Interviewer: The target is nucleoside 2-deoxyribosyltransferase from Candidatus Woykebacteria.

Target sequence: MNTKKIITLCSSASHYKQMLRVADKLKRLDYKVKYPFTAGIMKKTGIWEVEHYKTWIQNDADYDRKAFLMRKHFDKVVRCDAILVTNYAKNDQEGYIGANVLMEMGLAFHLKKPIYILNQPDKNSPFTEEIWGVKPIILSEDLSKIRL

Starting minibinder: SKEVVEKLREILAESNVSKDQYAFLSLLIDGIFANLIPEEISNPDATYQDFIEFFQKPDDLLEEIPPFLEDPEFLKVMREFYEVVKEAAAQ

Predicted starting complex, target first:
Amino acid sequence: MNTKKIITLCSSASHYKQMLRVADKLKRLDYKVKYPFTAGIMKKTGIWEVEHYKTWIQNDADYDRKAFLMRKHFDKVVRCDAILVTNYAKNDQEGYIGANVLMEMGLAFHLKKPIYILNQPDKNSPFTEEIWGVKPIILSEDLSKIRL
Amino acid sequence: SKEVVEKLREILAESNVSKDQYAFLSLLIDGIFANLIPEEISNPDATYQDFIEFFQKPDDLLEEIPPFLEDPEFLKVMREFYEVVKEAAAQ
Repeated sequence: MNTKKIITLCSSASHYKQMLRVADKLKRLDYKVKYPFTAGIMKKTGIWEVEHYKTWIQNDADYDRKAFLMRKHFDKVVRCDAILVTNYAKNDQEGYIGANVLMEMGLAFHLKKPIYILNQPDKNSPFTEEIWGVKPIILSEDLSKIRL
Repeated sequence: SKEVVEKLREILAESNVSKDQYAFLSLLIDGIFANLIPEEISNPDATYQDFIEFFQKPDDLLEEIPPFLEDPEFLKVMREFYEVVKEAAAQ
């Protein structure tokens, strides 16, 4: 019995709704898909505004919650066959990639896992050297370019 | 509601769950129960099985649940959460 290839999605929380639409497309392409814990909560509640969730994890500087979230998503990167960064416009950048996603890209790079990026990263990103240094594959919205 | 959340927090604070289970349950309280509790688990006819399946399905949504369901301390807390939510739904 063959197991499905696993793709872990990495995204800014601002884009979790769009990310989950990509997850549905990947499932139709016969992939198993992993995504951040908070995106799962958002899907169950139907509440997509990041401030509803950031307020909760910021309460009394509870770093145990933050650490749990980061560790669980890192575990998903460790166990996947590839990551896909689902990046969209944010903060006047096209194809925005933030610090949390960059850390996950670094982990995938160290583990020699393929790194796919959905949309061209903004060329004015402060992280341009790091983003291109991990040798990502840009899909330009074409999921059929994934080779696993 | 505020009353439901306070009861769930008391249950969690008195529990003997692992550190990871504590963090997971505290995030559920703040993420789901403190906001708009989904209709699937907030109606008076929902069973405990319906409550558990809500968090397990689809399989890839909250993958942390299945391993935790093997721990009796975690199951005890989930049962107590269910009873609080069910009681509130009956009002």

Designer: Every structure and outcome here is computed, and none is measured.

Interviewer: The first round makes D20S/E63R in the binder. What happens?

Designer: The pair is predicted to weaken binding, so the starting design remains the parent. Binder D20 lies against target F68, while binder E63 forms a salt bridge with target K34 and touches K76. The variant cannot be placed reliably. Arginine beside those lysines may be repelled, but the substitutions share the blame.

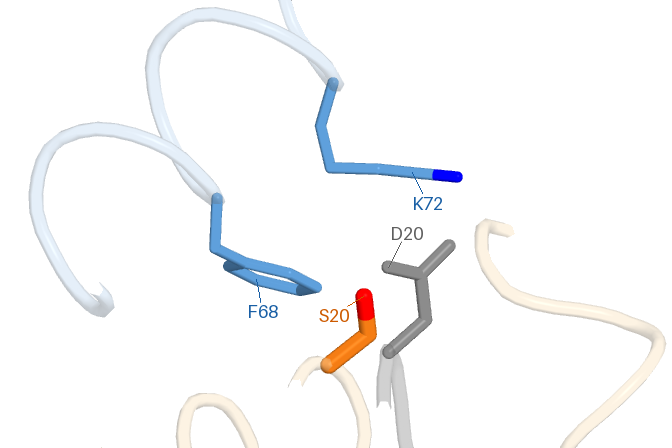
D20S near target F68 and K72, with the old side chain gray, the new one orange and target residues blue. Only one of the repeated predictions is pictured each time, with dashes for its possible hydrogen bonds; only those that persist from model to model count as bonds in the text.

Interviewer: What about E64R, in the same loop?

Designer: Predicted affinity is far lower. The parent's glutamate rests against target K72 and pairs with K76; with arginine, no dependable pose emerges. Adding positive charge beside these lysines is the likely problem.

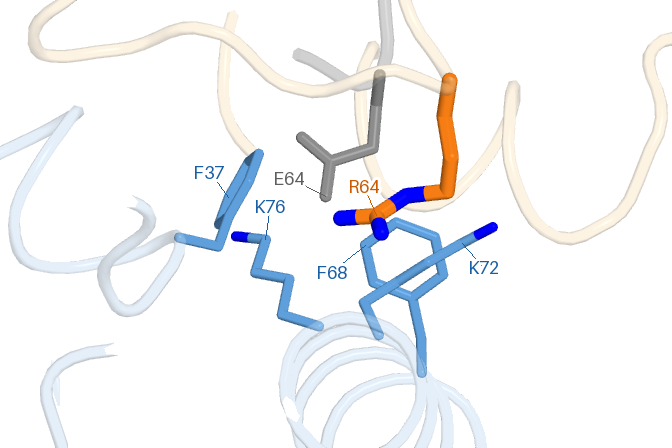
E64R laid onto the parent's pose, with target F37, F68, K72 and K76.

Interviewer: How does F24L/D60W compare?

Designer: It performs about the same in silico and is not kept. In the binder's second helix, leucine touches target F37 and F68 just as phenylalanine does. Loop position 60 trades a salt bridge with target K27 for tryptophan packing on G40, I41 and K44, while backbone hydrogen bonds from binder F54 and K57 to target K44 disappear. Gains and losses may cancel.

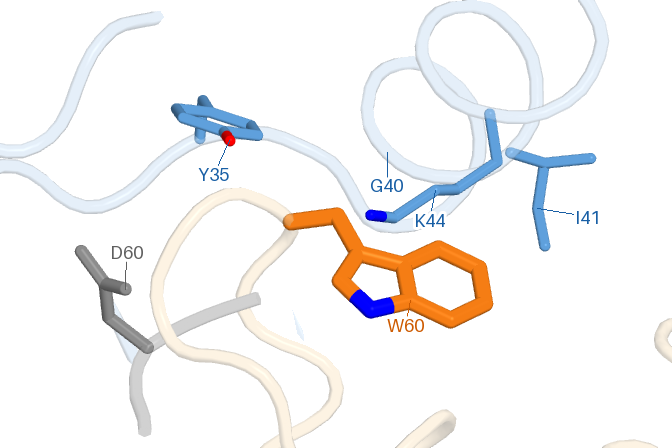
D60W with target Y35, G40, I41 and K44, the old binder laid onto the new pose.

Interviewer: And D60V alone?

Designer: It underperforms in silico. Valine touches target Y35 instead of pairing with K27. Binder E64 gains a salt bridge to target R79, but binder K57, L61 and L62 each lose contact. Perhaps valine, unlike tryptophan, offers too little surface to compensate for the disturbed loop.

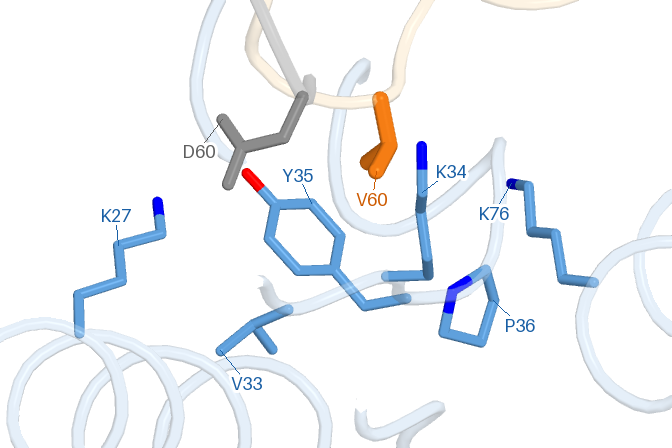
D60V among target K27, K34, Y35 and K76.

Interviewer: What does N35W do, in the second helix?

Designer: Predicted affinity is essentially unchanged, and the parent stays. Tryptophan keeps asparagine's contact with target I47 and reaches H52, and binder L36 meets target T45. However, binder L62 leaves target I41 and K44, possibly offsetting the added surface.

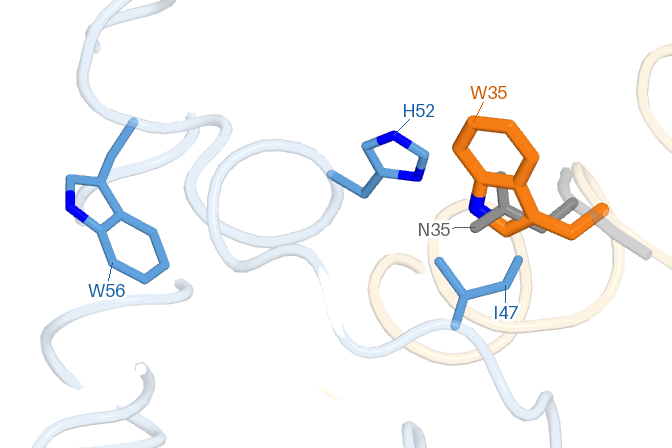
N35W with target I47, H52 and W56.

Interviewer: Suppose binder E64 becomes asparagine, E64N?

Designer: It matches the parent in silico and is set aside. Asparagine only grazes target K72 and loses the K76 salt bridge. The binder's D60 also releases target K27, while its L61 moves from target Y35 to F37 and I41. Removing this negative charge seems tolerable where reversing it is not.

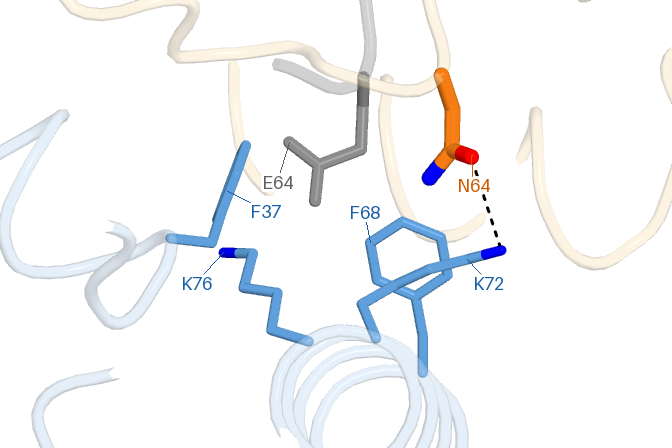
E64N beside target F37, F68, K72 and K76.

Interviewer: What comes of D30Q?

Designer: Predicted binding holds about level, so the parent stands. The helical aspartate pairs with target R65, whereas glutamine merely brushes H52, T55 and R65. Binder E64 loses its bridge to target K76 too. Neither pairing appears essential, perhaps because water competes for exposed charges.

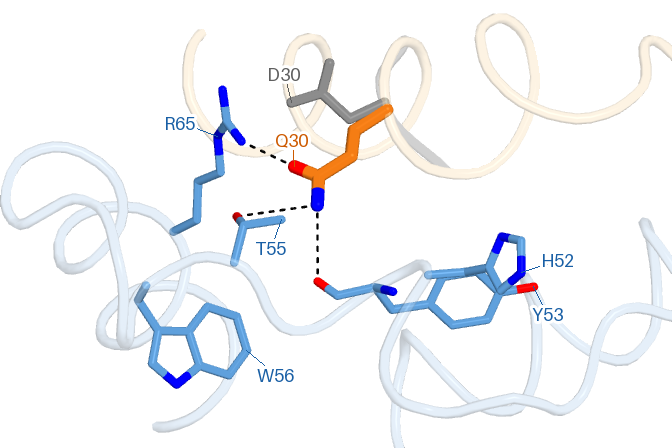
D30Q near target H52, T55, W56 and R65.

Interviewer: Next is P66D, in a binder loop.

Designer: That is predicted to strengthen binding greatly, and it becomes the parent. Neither proline nor aspartate holds a steady target contact, though binder E64 now packs against target F37. The contacts hardly explain so large a gain. Removing proline may free the backbone, or the acid may suit the positively charged surface nearby.

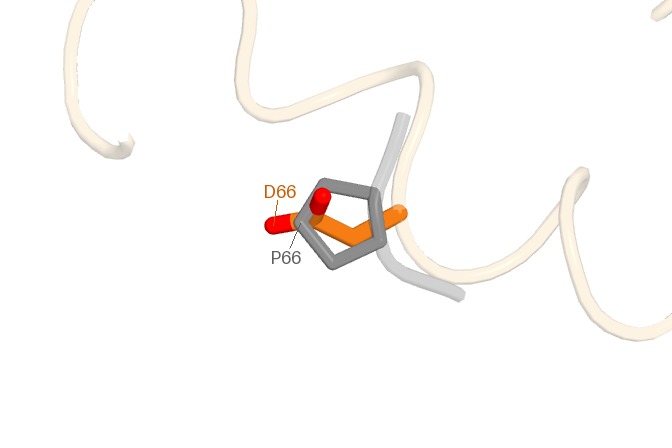
P66D, with no target residue close enough to be drawn.

Interviewer: On that parent, how does E63Q fare?

Designer: Predicted affinity is lower. Glutamine still touches target K34, but a hydrogen bond replaces the salt bridge and the K76 contact goes. Binder D60 also loses target K27. Because glutamine is nearly glutamate's shape, the charge itself probably matters here.

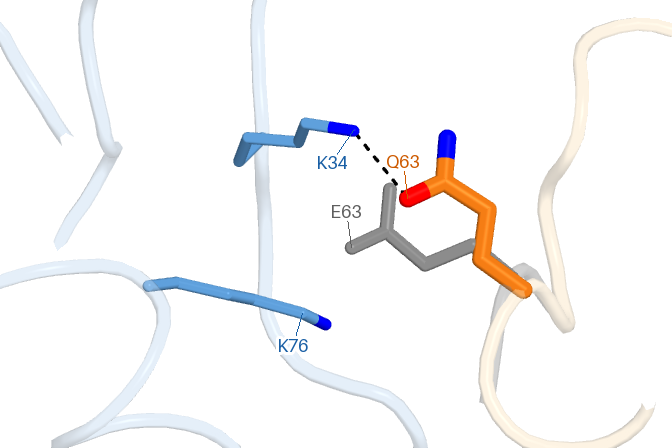
E63Q with target K34 and K76.

Interviewer: And F55P, in the third helix?

Designer: It underperforms badly in silico. Phenylalanine only skims target K44, and proline only skims F37, yet the pose shifts. Salt bridges from binder D20 to target K72 and binder D60 to target K27 vanish, as does binder L61's contact with target K43. Proline lacks a backbone amide hydrogen and may distort the helix leading into the binding loop.

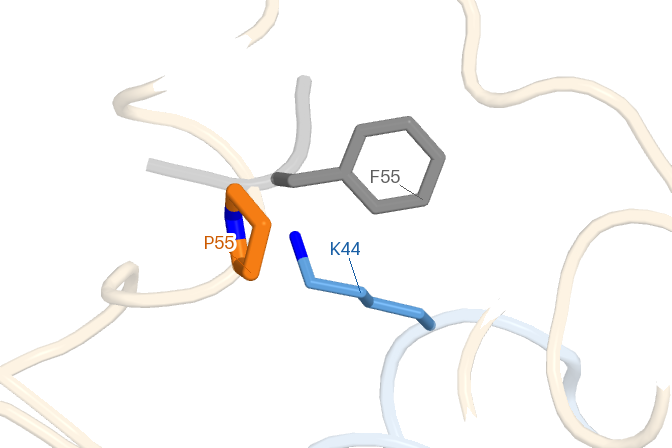
F55P beside target K44.

Interviewer: What about N35T?

Designer: No real change in binding is predicted, and it is not adopted. Threonine lies against target I47, as asparagine does. Together with the tryptophan result, this suggests a position tolerant of different sizes.

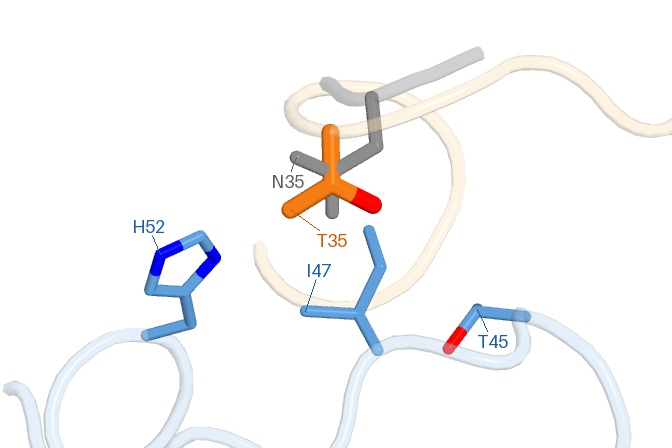
N35T with target T45, I47 and H52.

Interviewer: How does E64Y do?

Designer: Binding is predicted to weaken. Tyrosine keeps glutamate's contacts with target F37 and K72, adds F68, and hydrogen-bonds to K76 in place of the salt bridge. Other contacts appear, but binder D20 and D60 lose their bridges to target K72 and K27. Since neutral asparagine is tolerated on the earlier parent, the ring's bulk may matter more than the missing charge.

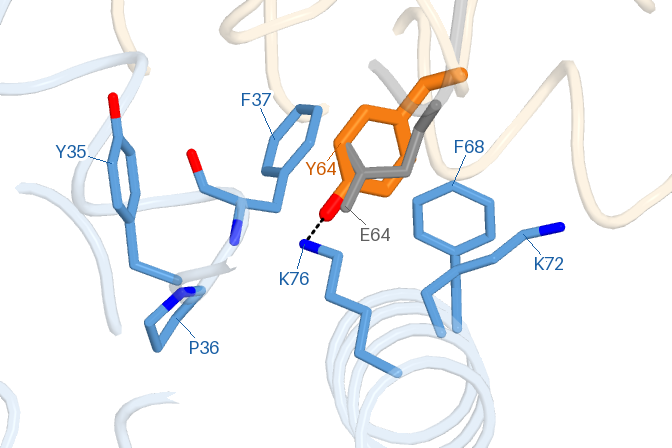
E64Y among target F37, F68, K72 and K76.

Interviewer: What happens with V4A, in the first helix?

Designer: The variant underperforms its parent in silico. Neither residue has a lasting target contact, although binder D60 loses target K27. The contacts leave this largely unexplained; alanine might loosen the binder's own packing.

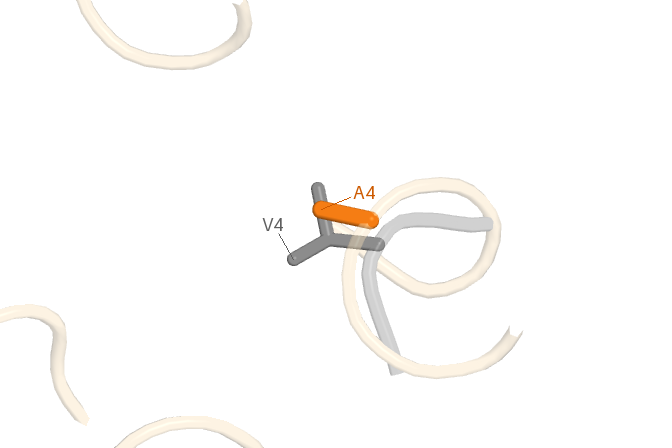
V4A, with no target residue near enough to be drawn.

Interviewer: And I32V, in the second helix?

Designer: Predicted affinity is higher, making this the new parent. Both side chains pack against target I41, so the contacts reveal no cause. Valine is one carbon smaller and may fit more comfortably while staying hydrophobic.

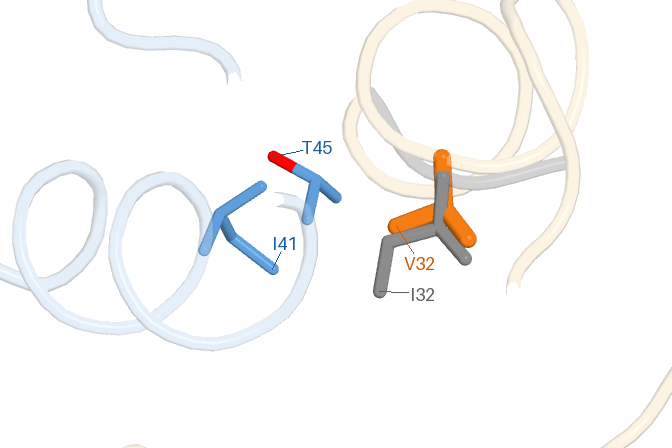
I32V with target I41 and T45.

Interviewer: What does L62I/E63R give?

Designer: Much lower predicted affinity. In the parent, binder L62 packs on target F37, G40, I41 and K44, and binder E63 pairs with target K34. The variant has no trustworthy pose. Charge reversal is a suspect again, consistent with E63Q, but isoleucine's different branching could also contribute.

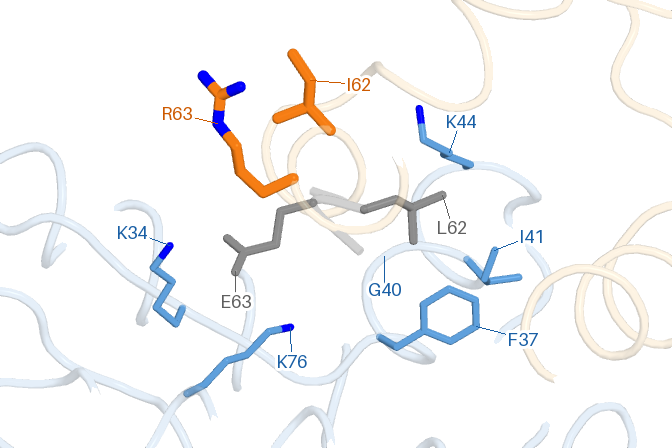
L62I/E63R laid onto the parent's pose, with target K34, F37, I41 and K44.

Interviewer: How about I37N/I65D, both in loops?

Designer: The pair outperforms the parent in silico and is carried forward. Neither isoleucine has a steady target contact, nor does the new asparagine, but D65 forms a salt bridge with target R79. The pose shifts: binder N35 and L36 meet target T45, and binder D59 hydrogen-bonds to target Y35. Binder D30 leaves the like-charged target D62, while the bridges from binder D20 and D60 to target K72 and K27 go. The R79 pairing plausibly helps, though neither substitution is tested alone.

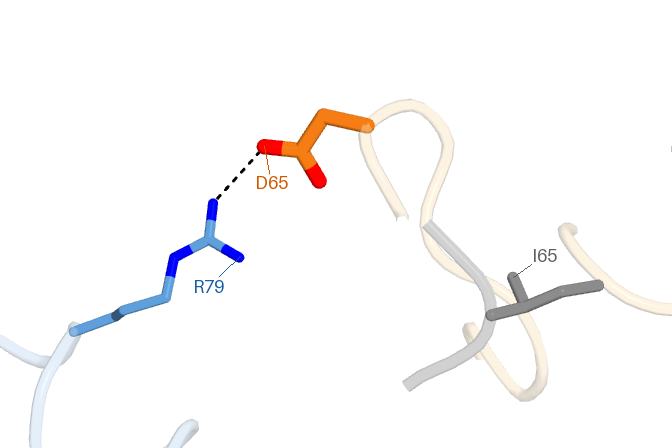
I65D with target R79, the old binder laid onto the new pose.

Interviewer: And F24Y/P58D?

Designer: Predicted affinity stays about the same, so the parent is retained. Tyrosine preserves the packing on target F37 and F68. Loop residue P58 only brushes target Y35, K43 and K44, whereas aspartate pairs with K43. Binder D59 gains a bridge to target K34 and hands its Y35 contacts to binder D60, while binder K57 loses its backbone hydrogen bond to target K44. Contacts seem redistributed without net benefit.

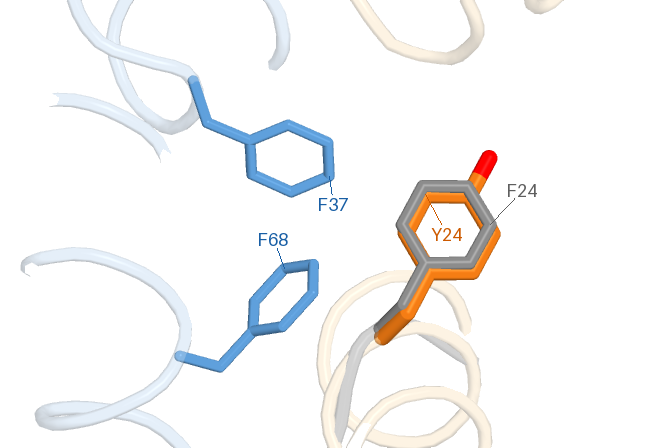
F24Y against target F37 and F68.

Interviewer: Which design is best overall?

Designer: The one carrying I32V/I37N/I65D/P66D, which far outperforms the start in silico and has a confidently predicted interface.

Final sequence: SKEVVEKLREILAESNVSKDQYAFLSLLIDGVFANLNPEEISNPDATYQDFIEFFQKPDDLLEEDDPFLEDPEFLKVMREFYEVVKEAAAQ

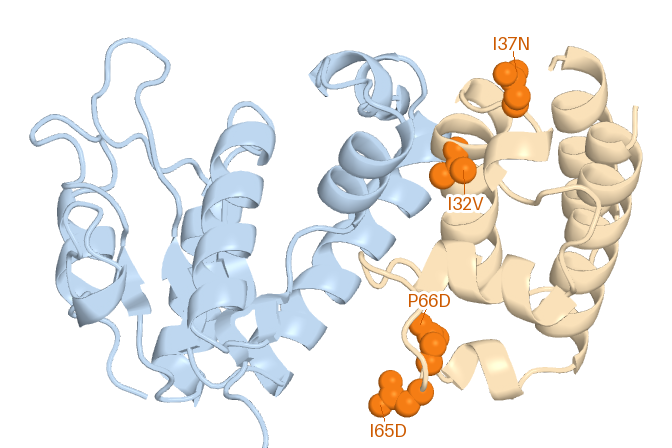
The final complex, target pale blue and binder pale orange, with side chains that differ from the start as orange spheres.

Interviewer: What does this target want from a binder?

Designer: The predictions favor hydrophobic packing bordered by acids. Binder A23, F24 and L27 cover the target patch around F37, F68 and L69, with leucine or tyrosine apparently acceptable at 24. Valine is preferred to isoleucine at binder 32, against target I41, and binder L61 covers target F37, G40, I41 and K44. The backbone of binder F54 and K57 holds target K44, while binder S26 and D30 engage target R65, although glutamine serves at 30.

In the final pose, the binder's acidic loop meets the target's positive charges: D59 pairs with K43 and K44, D60 and E63 with K34, D65 with R79, and D66 with K72. The predictions favor keeping glutamate at binder 63 and aspartate at 66, and leave 35 fairly free. They disfavor arginine at 64 and probably 63, tyrosine at 64, valine at 60, proline at 55 and alanine at 4. Extra contacts alone do not reliably raise predicted affinity.